# Designing a minibinder against an Stc1 domain-containing protein

The starting design is a 74-residue helical minibinder that rests its second, third and fourth helices against an Stc1 domain-containing protein from Agaricomycotina.

Target sequence, possibly one domain of the full protein: MAELSTSPTTSSSSIELNDALFCHHGREVCSDCQFDGREDNNLVFGFDPSPRDPLNVPDYSLNKEGKYNCKKHGSDTCNLCYNWKKQISKLNKEAKKSGRKDSGSNFF

Starting design: QDIFEEFDRIFGSPKHERLFYRLLRHLQRNSSIKKLKKELKKFKKFLKKTKNPDRRIFYRIIIRYIKRLIKKRA

Predicted complex (target, then binder):
Amino acid sequence: MAELSTSPTTSSSSIELNDALFCHHGREVCSDCQFDGREDNNLVFGFDPSPRDPLNVPDYSLNKEGKYNCKKHGSDTCNLCYNWKKQISKLNKEAKKSGRKDSGSNFF
Amino acid sequence: QDIFEEFDRIFGSPKHERLFYRLLRHLQRNSSIKKLKKELKKFKKFLKKTKNPDRRIFYRIIIRYIKRLIKKRA
């Protein structure tokens, strides 16, 4: 029934920037939101979970279509501002070099 | 679809369903055949390395989906 249809919403408020998931503040890890998207984002972009630092999120703006454009280039699929795969690869290497261990998965 | 039903049965939560959808969408729109074959090799490697049974199921589902995408685009 359309007038009675209120789908249960998830308790998390989140946004997507070019297939990566962030809290509504635009952070990949946010204690205020109880949010950590690193394992999920790793998997989306073809990485095993890792104890890497959070992604660096550029300035963005919401367009009329509900998509988040990078401010520098005006693109919701910007391969410079939203190149998460490149950042994750770099951050994974940095975590490994610092001796961080996988602290266990909360995904599974 | 049997892939979505299998995933939902094993990992049924809004978080896991959103992850699965994001991964599938990313593979569909951002990957050439060459990139899909590269991703297939990565997930096969992850499957061989992990002993976590839930991750093994997840990787098997994704590998099957990537193979279907490669066939469709071939």
């Amino acid at each position: 029934m359309a007038e009675l249809s209120t789908s249960p919403t998830t308790s998390s408020s989140s946004i997507e920037l070019n297939d990566a998931l962030f809290c509504h503040h635009g952070r990949e890890v946010c204690s205020d939101c109880q949010f950590d998207g690193r394992e999920d984002n790793n998997l989306v972009f073809g990485f095993d979970p890792s104890p890497r630092d959070p992604l660096n999120v550029p300035d963005y703006s919401l367009n009329k279509e509900g998509k988040y454009n990078c401010k520098k280039h005006g693109s919701d699929t910007c391969n410079l501002c939203y190149n998460w795969k490149k950042q994750i690869s770099k951050l994974n290497k940095e975590a490994k070099k610092s001796g961080r261990k996988d602290s266990g998965s909360n995904f599974f | 679809q049997d892939i979505f039903e299998e995933f939902d049965r094993i990992f049924g939560s809004p978080k896991h369903e959103r992850l699965f959808y994001r991964l599938l969408r990313h593979l569909q729109r951002n990957s050439s055949i060459k990139k899909l074959k590269k991703e297939l090799k990565k997930f096969k490697k992850f499957l061989k390395k992990t002993k976590n049974p839930d991750r093994r199921i997840f990787y098997r589902i994704i590998i099957r989906y990537i193979k279907r995408l490669i066939k469709k685009r071939a």

On the binder's second helix, Arg18, Arg22, Arg25 and Arg29 face an acidic patch formed by target Glu16 and Asp19, while Leu19, Leu23 and His26 cover target Leu43, Val44 and Phe45. From the third helix, Phe43 and Phe46 lean on the target loop that begins at Gly46. The binder's Phe11, Asp54, Arg55 and Phe58 gather around the target's last residue, Phe108.

All structures and outcomes here are computed, from predicted complexes scored at the interface, rather than measured. Each trial mutates the running best, and residues belong to the binder unless marked as the target's.

1. What do p.Arg29Ala and p.Lys42Glu do to the starting design? They are predicted to diminish binding. Ala29 gives up the salt bridge to target Asp19. Glu42 removes a positive charge that sat near target Lys85, but it forms no salt bridge and only grazes target Gly46. The lost bridge may outweigh the relief from repulsion, though the two effects cannot be separated.

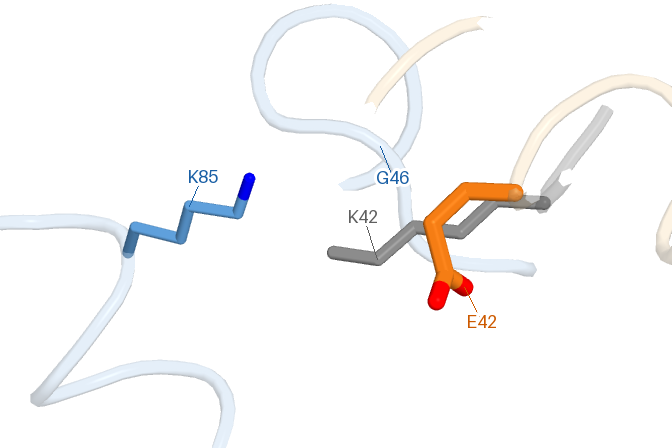
Close-up of p.Lys42Glu, with the old side chain in gray, the new one in orange and target Gly46 and Lys85 in blue. In every panel, a dashed line is a polar contact in that particular model; only those that persist from model to model count as bonds in the text.

2. How does the design fare with p.Arg22Ile, p.Leu23Pro and p.Arg55Asn? It scores far below the start, and its placement on the target becomes uncertain. Arg22 had hydrogen bonds to target Asn41 and the backbone of target Asp19, and Arg55 had a salt bridge to target Asp48. The shorter, uncharged replacements are unlikely to reproduce these, and proline may also distort the second helix.

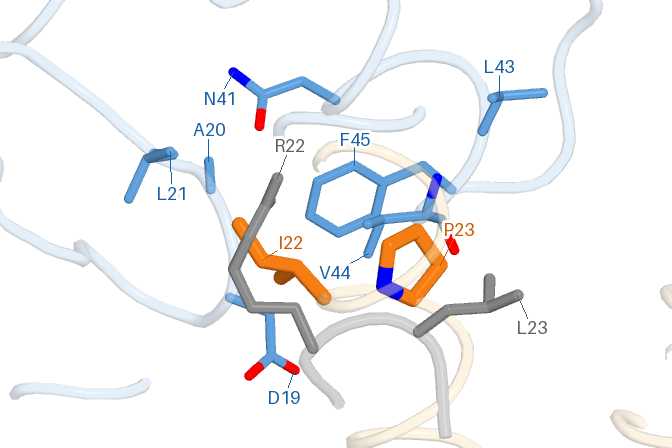
The mutations p.Arg22Ile and p.Leu23Pro, overlaid on the earlier design's pose, near target Asp19, Leu21, Asn41 and Val44.

3. What follows from p.Leu19Tyr, p.Arg22Met and p.Leu23Phe, all on the second helix? Computed binding goes down sharply, and no reliable complex emerges. Leu19 had nestled among target Asp40, Leu43 and Phe107, with Leu23 against target Val44. Aromatic rings may be too bulky for these places, and methionine lacks arginine's hydrogen-bond donors.

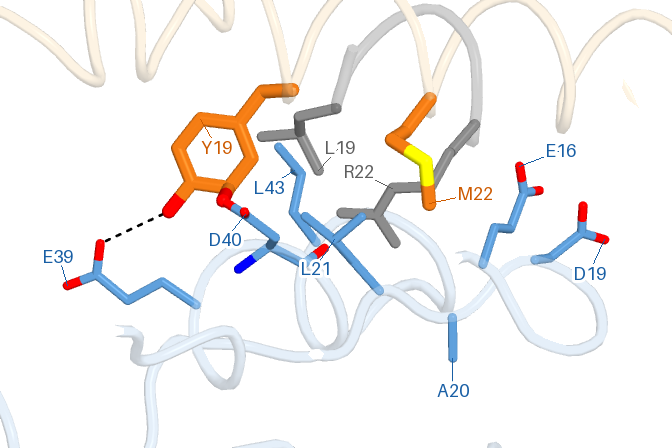
The mutations p.Arg22Met and p.Leu19Tyr, with target Glu16, Asp19, Asp40 and Leu43.

4. And if p.Leu19Tyr is paired with p.Phe11Tyr? The predicted effect is strongly negative, again without a dependable binding position. Phe11, in a loop, had rested on target Phe108 and gains only a hydroxyl group. Tyr19 is shared with the previous trial, which makes it the likelier cause without proving it.

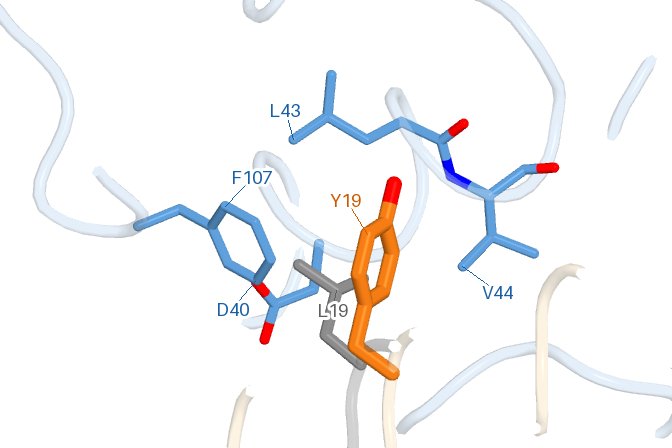
The site of p.Leu19Tyr among target Asp40, Leu43, Val44 and Phe107.

5. Where do p.Arg22Pro, p.Leu23Ala and p.Phe43Tyr leave the design? It is inferior to the start by the score. Of Arg22's wide network, proline keeps only the packing against target Val44. Ala23 hardly reaches that valine, and Tyr43 merely brushes target Leu43 and Gly46. His16 and Leu19 also lose their packing against target Phe107, so a generally thinner interface probably explains the decline.

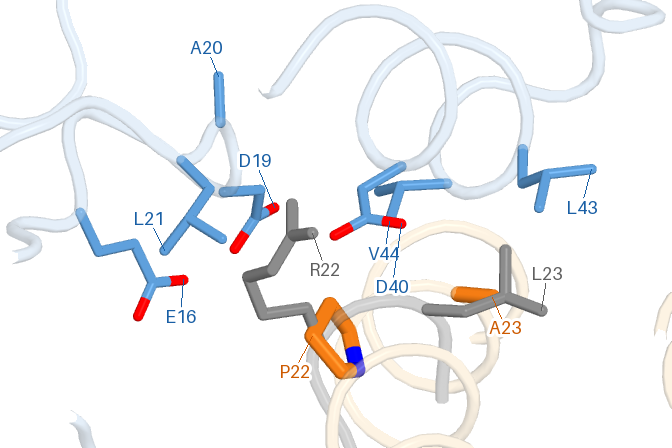
The mutations p.Arg22Pro and p.Leu23Ala, with target Glu16, Asp19, Leu21 and Val44.

6. What is the effect of p.Lys15Arg with p.Tyr59Pro? Computed binding goes down. Arg15 forms salt bridges with target Glu39 and Asp40, where lysine made only glancing contact. Pro59 meets target Phe108 but loses tyrosine's packing against target Leu43 and its hydrogen bond to target Asp48. Those losses, and a proline within the fourth helix, plausibly cost more than the new bridges return.

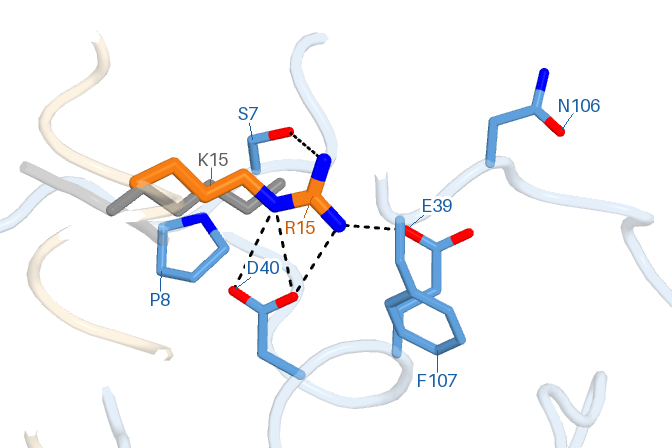
The mutation p.Lys15Arg near target Glu39, Asp40, Asn106 and Phe107.

7. How do p.Asp8Lys and p.Phe43Trp compare with the start? They are predicted to boost binding, and this variant becomes the running best. Phe43 lay only against target Gly46, whereas the larger tryptophan also reaches target Leu43. Position 8 has no lasting target contact before or after. Wider nonpolar coverage is a reasonable explanation, although the charge reversal at position 8 could also suit this acidic site.

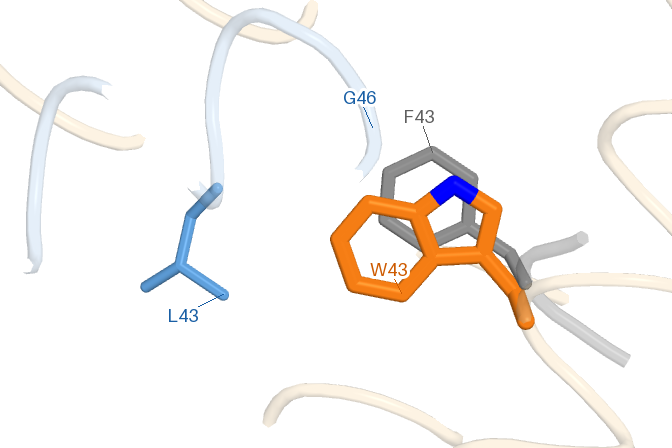
The mutation p.Phe43Trp beside target Leu43 and Gly46.

8. What happens when p.Leu19Lys, p.Asn52Phe and p.Tyr59Val are added? The variant scores far below the running best and cannot be placed with confidence. Lysine brings a charge into Leu19's largely nonpolar seat, and valine may be too short to reach target Leu43 as Tyr59 did. Asn52, in a loop, had only skimmed the target, so its part is unclear.

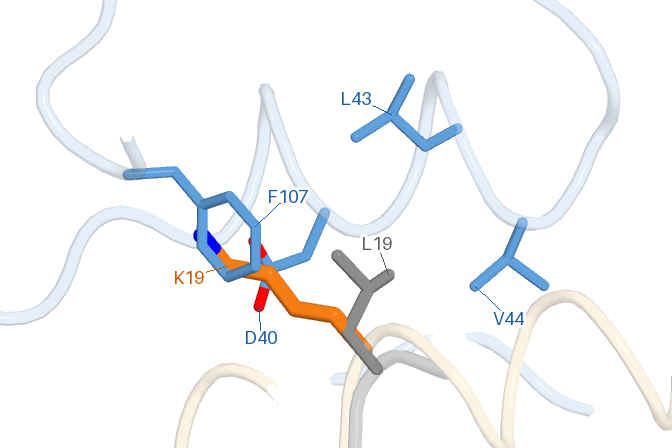
The mutation p.Leu19Lys, overlaid on the earlier design's pose, among target Asp40, Leu43, Val44 and Phe107.

9. What comes of p.Leu23Phe, p.Arg29Ile and p.Phe58Gln? They are predicted to diminish binding greatly, leaving no trustworthy model of the complex. Isoleucine cannot keep Arg29's salt bridge to target Asp19, and polar glutamine seems a poor substitute for the ring that lay on target Leu43 and Phe108. Phe23 may add crowding near target Val44.

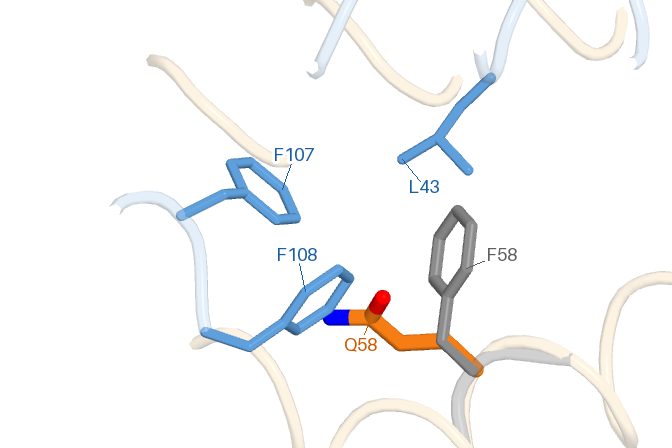
The mutation p.Phe58Gln, overlaid on the earlier design's pose, with target Leu43, Phe107 and Phe108.

10. How does the design respond to p.Arg29Lys and p.Asp54Lys? Computed binding is essentially unchanged, and the running best stays. Lys29 keeps the salt bridge to target Asp19 and adds a hydrogen bond to target Asn18, while Lys54 largely withdraws from target Phe108. Set beside the alanine and isoleucine variants, this suggests that position 29 needs a positive charge more than arginine specifically.

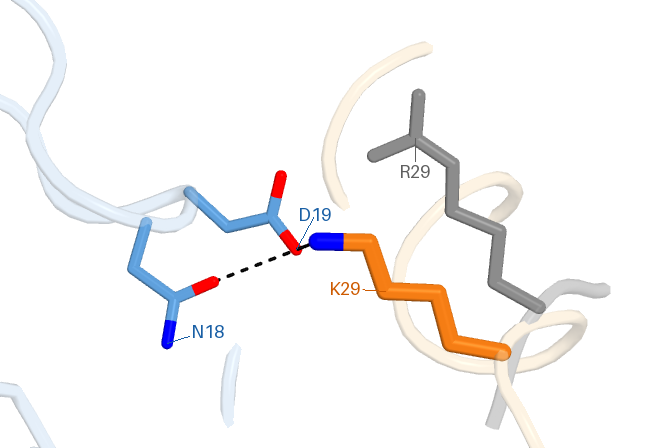
The mutation p.Arg29Lys with target Asn18 and Asp19.

11. What about p.Arg22Glu together with p.Phe58Trp? The predicted effect is large and negative, and the binding position is unresolved. Glutamate puts a negative charge where Arg22 lay beside target Glu16 and Asp19, so repulsion is likely. Tryptophan may also fit poorly in Phe58's place against target Leu43 and Phe108.

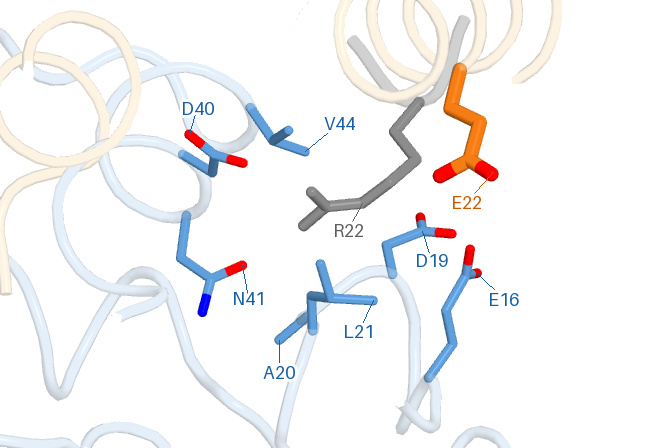
The mutation p.Arg22Glu, overlaid on the earlier design's pose, near target Glu16, Asp19, Asp40 and Asn41.

12. Which way do p.His26Tyr and p.Glu39Gln move the design? It is superior by the score, and both mutations are carried forward. Tyr26 keeps histidine's contacts with target Val44 and Phe45, and now lies against target Asp19 instead of hydrogen bonding to it. Gln39, on the third helix, gives up the salt bridge to target Lys85. The larger ring may cover its patch more fully, and that bridge appears dispensable.

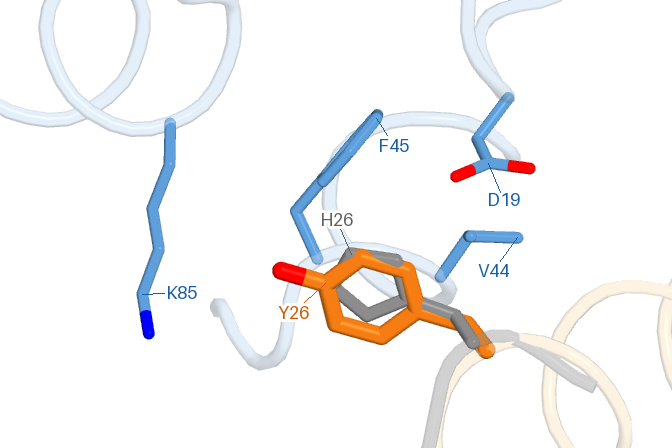
The mutation p.His26Tyr with target Asp19, Val44, Phe45 and Lys85.

13. What do the smaller side chains of p.Phe11Leu and p.Leu23Ala bring? Computed binding goes down steeply. Leu11 still rests on target Phe108, but Ala23 nearly loses touch with target Val44. Less buried nonpolar surface is a plausible cause, though such modest contact changes do not fully explain so large a drop.

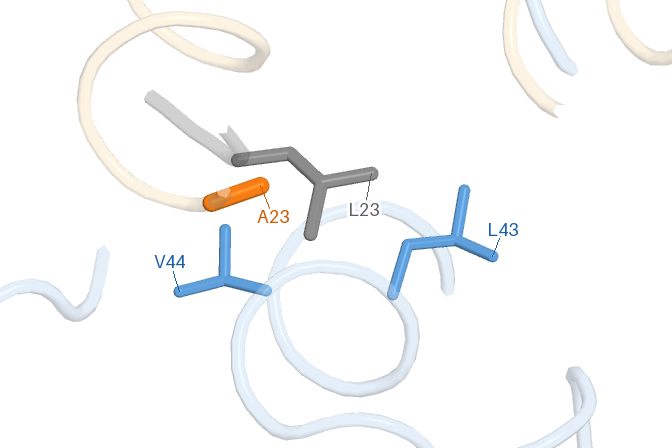
The mutation p.Leu23Ala opposite target Leu43 and Val44.

14. How does a variant with p.Leu19Ile, p.Arg55Ser and p.Phe58Leu perform? By the score it is far inferior to the running best. Ile19 touches the same target residues as leucine did. Ser55 loses the salt bridges to target Glu39 and Asp102 and scarcely reaches target Phe108, while Leu58 trades that ring for target Leu43. The fourth helix's loosened hold may be responsible, but isoleucine's different shape could contribute.

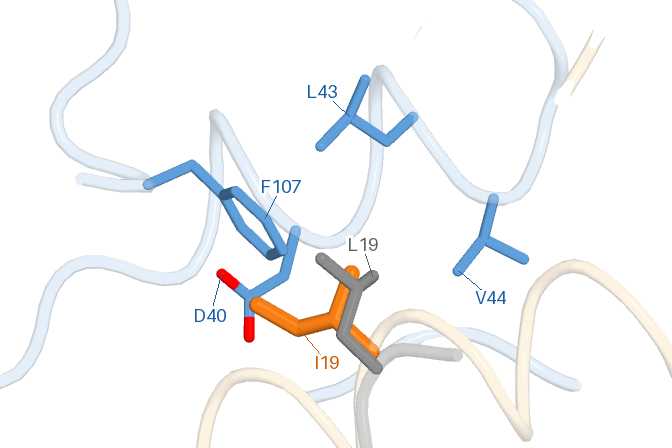
The mutation p.Leu19Ile among target Asp40, Leu43, Val44 and Phe107.

15. What results from p.Gly12Val, p.Glu17Gln and p.Asp54Lys? The predicted effect is positive, and all three enter the running best. Positions 12 and 17 make no lasting target contact in either form, and Lys54 only grazes target Phe108, where aspartate had packed. Elsewhere, Lys15 settles against target Phe107 and hydrogen bonds to its backbone, and His16 reaches target Phe108. The benefit may be indirect, perhaps from valine restricting the loop before the second helix.

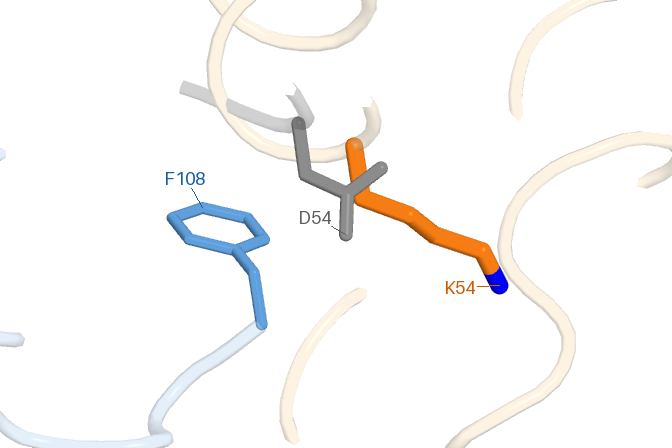
The mutation p.Asp54Lys beside target Phe108.

16. What is the outcome of p.His16Val with p.Gln28Leu? The pair is predicted to diminish binding severely, and no convincing arrangement on the target is found. His16 had lain against target Phe107 and Phe108, with a hydrogen bond to the former's backbone that valine's side chain cannot make. Gln28 had no regular target partner, so the lost histidine is the more probable cause.

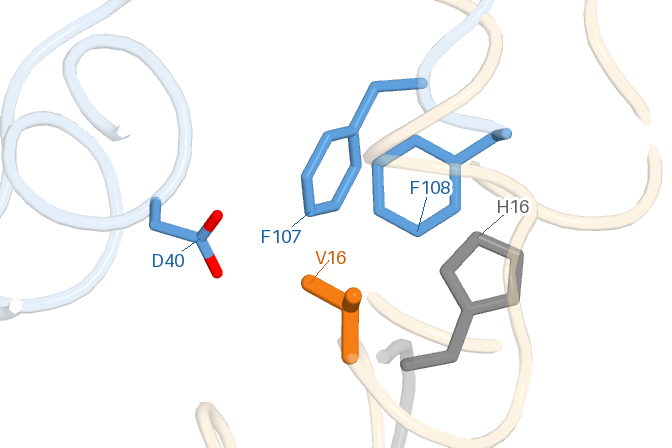
The mutation p.His16Val, overlaid on the earlier design's pose, near target Asp40, Phe107 and Phe108.

17. How do p.Tyr21Phe and p.Leu23Lys fare? The variant scores about level with the running best and is not kept. Position 21 stays off the interface. Lys23 preserves the packing against target Val44 and hydrogen bonds to the backbone of target Leu43 and Val44. Its long, flexible stem apparently can stand in for leucine.

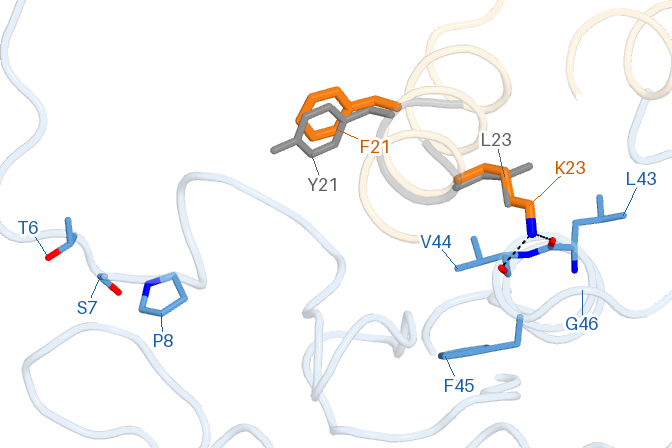
The mutations p.Leu23Lys and p.Tyr21Phe, with target Leu43, Val44, Phe45 and Gly46.

18. What do p.Gln1Asn and p.Leu24Met do? Their predicted effect is neutral, so the running best remains. Neither position holds a persistent contact with the target before or after, which is consistent with these conservative mutations mattering little.

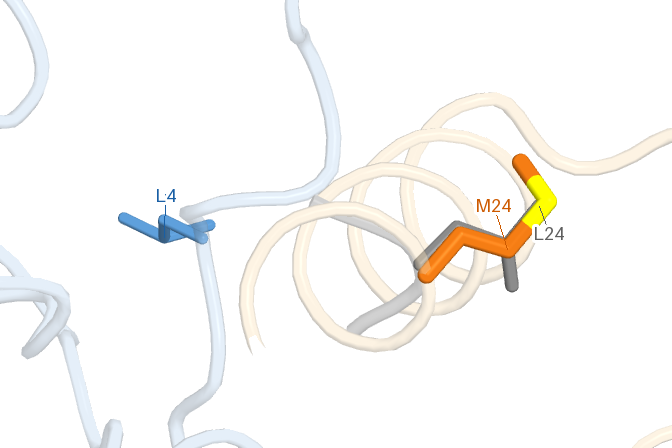
The mutation p.Leu24Met with target Leu4.

The overall best is the design from trial 15, which scores far above the start. It carries p.Asp8Lys, p.Gly12Val, p.Glu17Gln, p.His26Tyr, p.Glu39Gln, p.Phe43Trp and p.Asp54Lys, and its interface is predicted with confidence.

Final design: QDIFEEFKRIFVSPKHQRLFYRLLRYLQRNSSIKKLKKQLKKWKKFLKKTKNPKRRIFYRIIIRYIKRLIKKRA

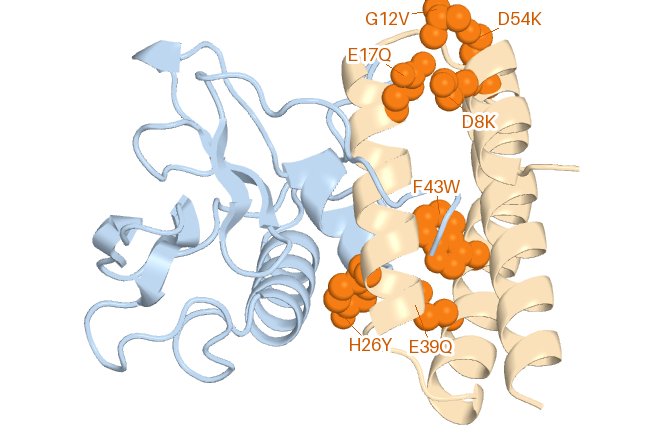
The whole final complex, with the target in pale blue, the binder in pale orange and the side chains that differ from the start as orange spheres.

For this target, the predictions favor positive side chains facing the acidic patch at target Glu16 and Asp19: arginine at binder positions 22 and 25, and arginine or lysine at 29. Over target Leu43, Val44 and Phe45, they favor leucine at 19, leucine or lysine at 23, and large aromatics in Tyr26, Trp43 and Tyr59. Around target Phe107 and Phe108, they favor keeping the binder's Phe11, Lys15, His16, Arg55 and Phe58, which combine close packing with hydrogen bonds to the target backbone.

The predictions disfavor prolines in the contacting helices, loss of positive charge at 22, 29 or 55, bulk or charge at 19, alanine or phenylalanine at 23, and replacement of the rings at 11, 16, 58 or 59. Because every trial combines mutations, each of these preferences is an inference from the overall pattern.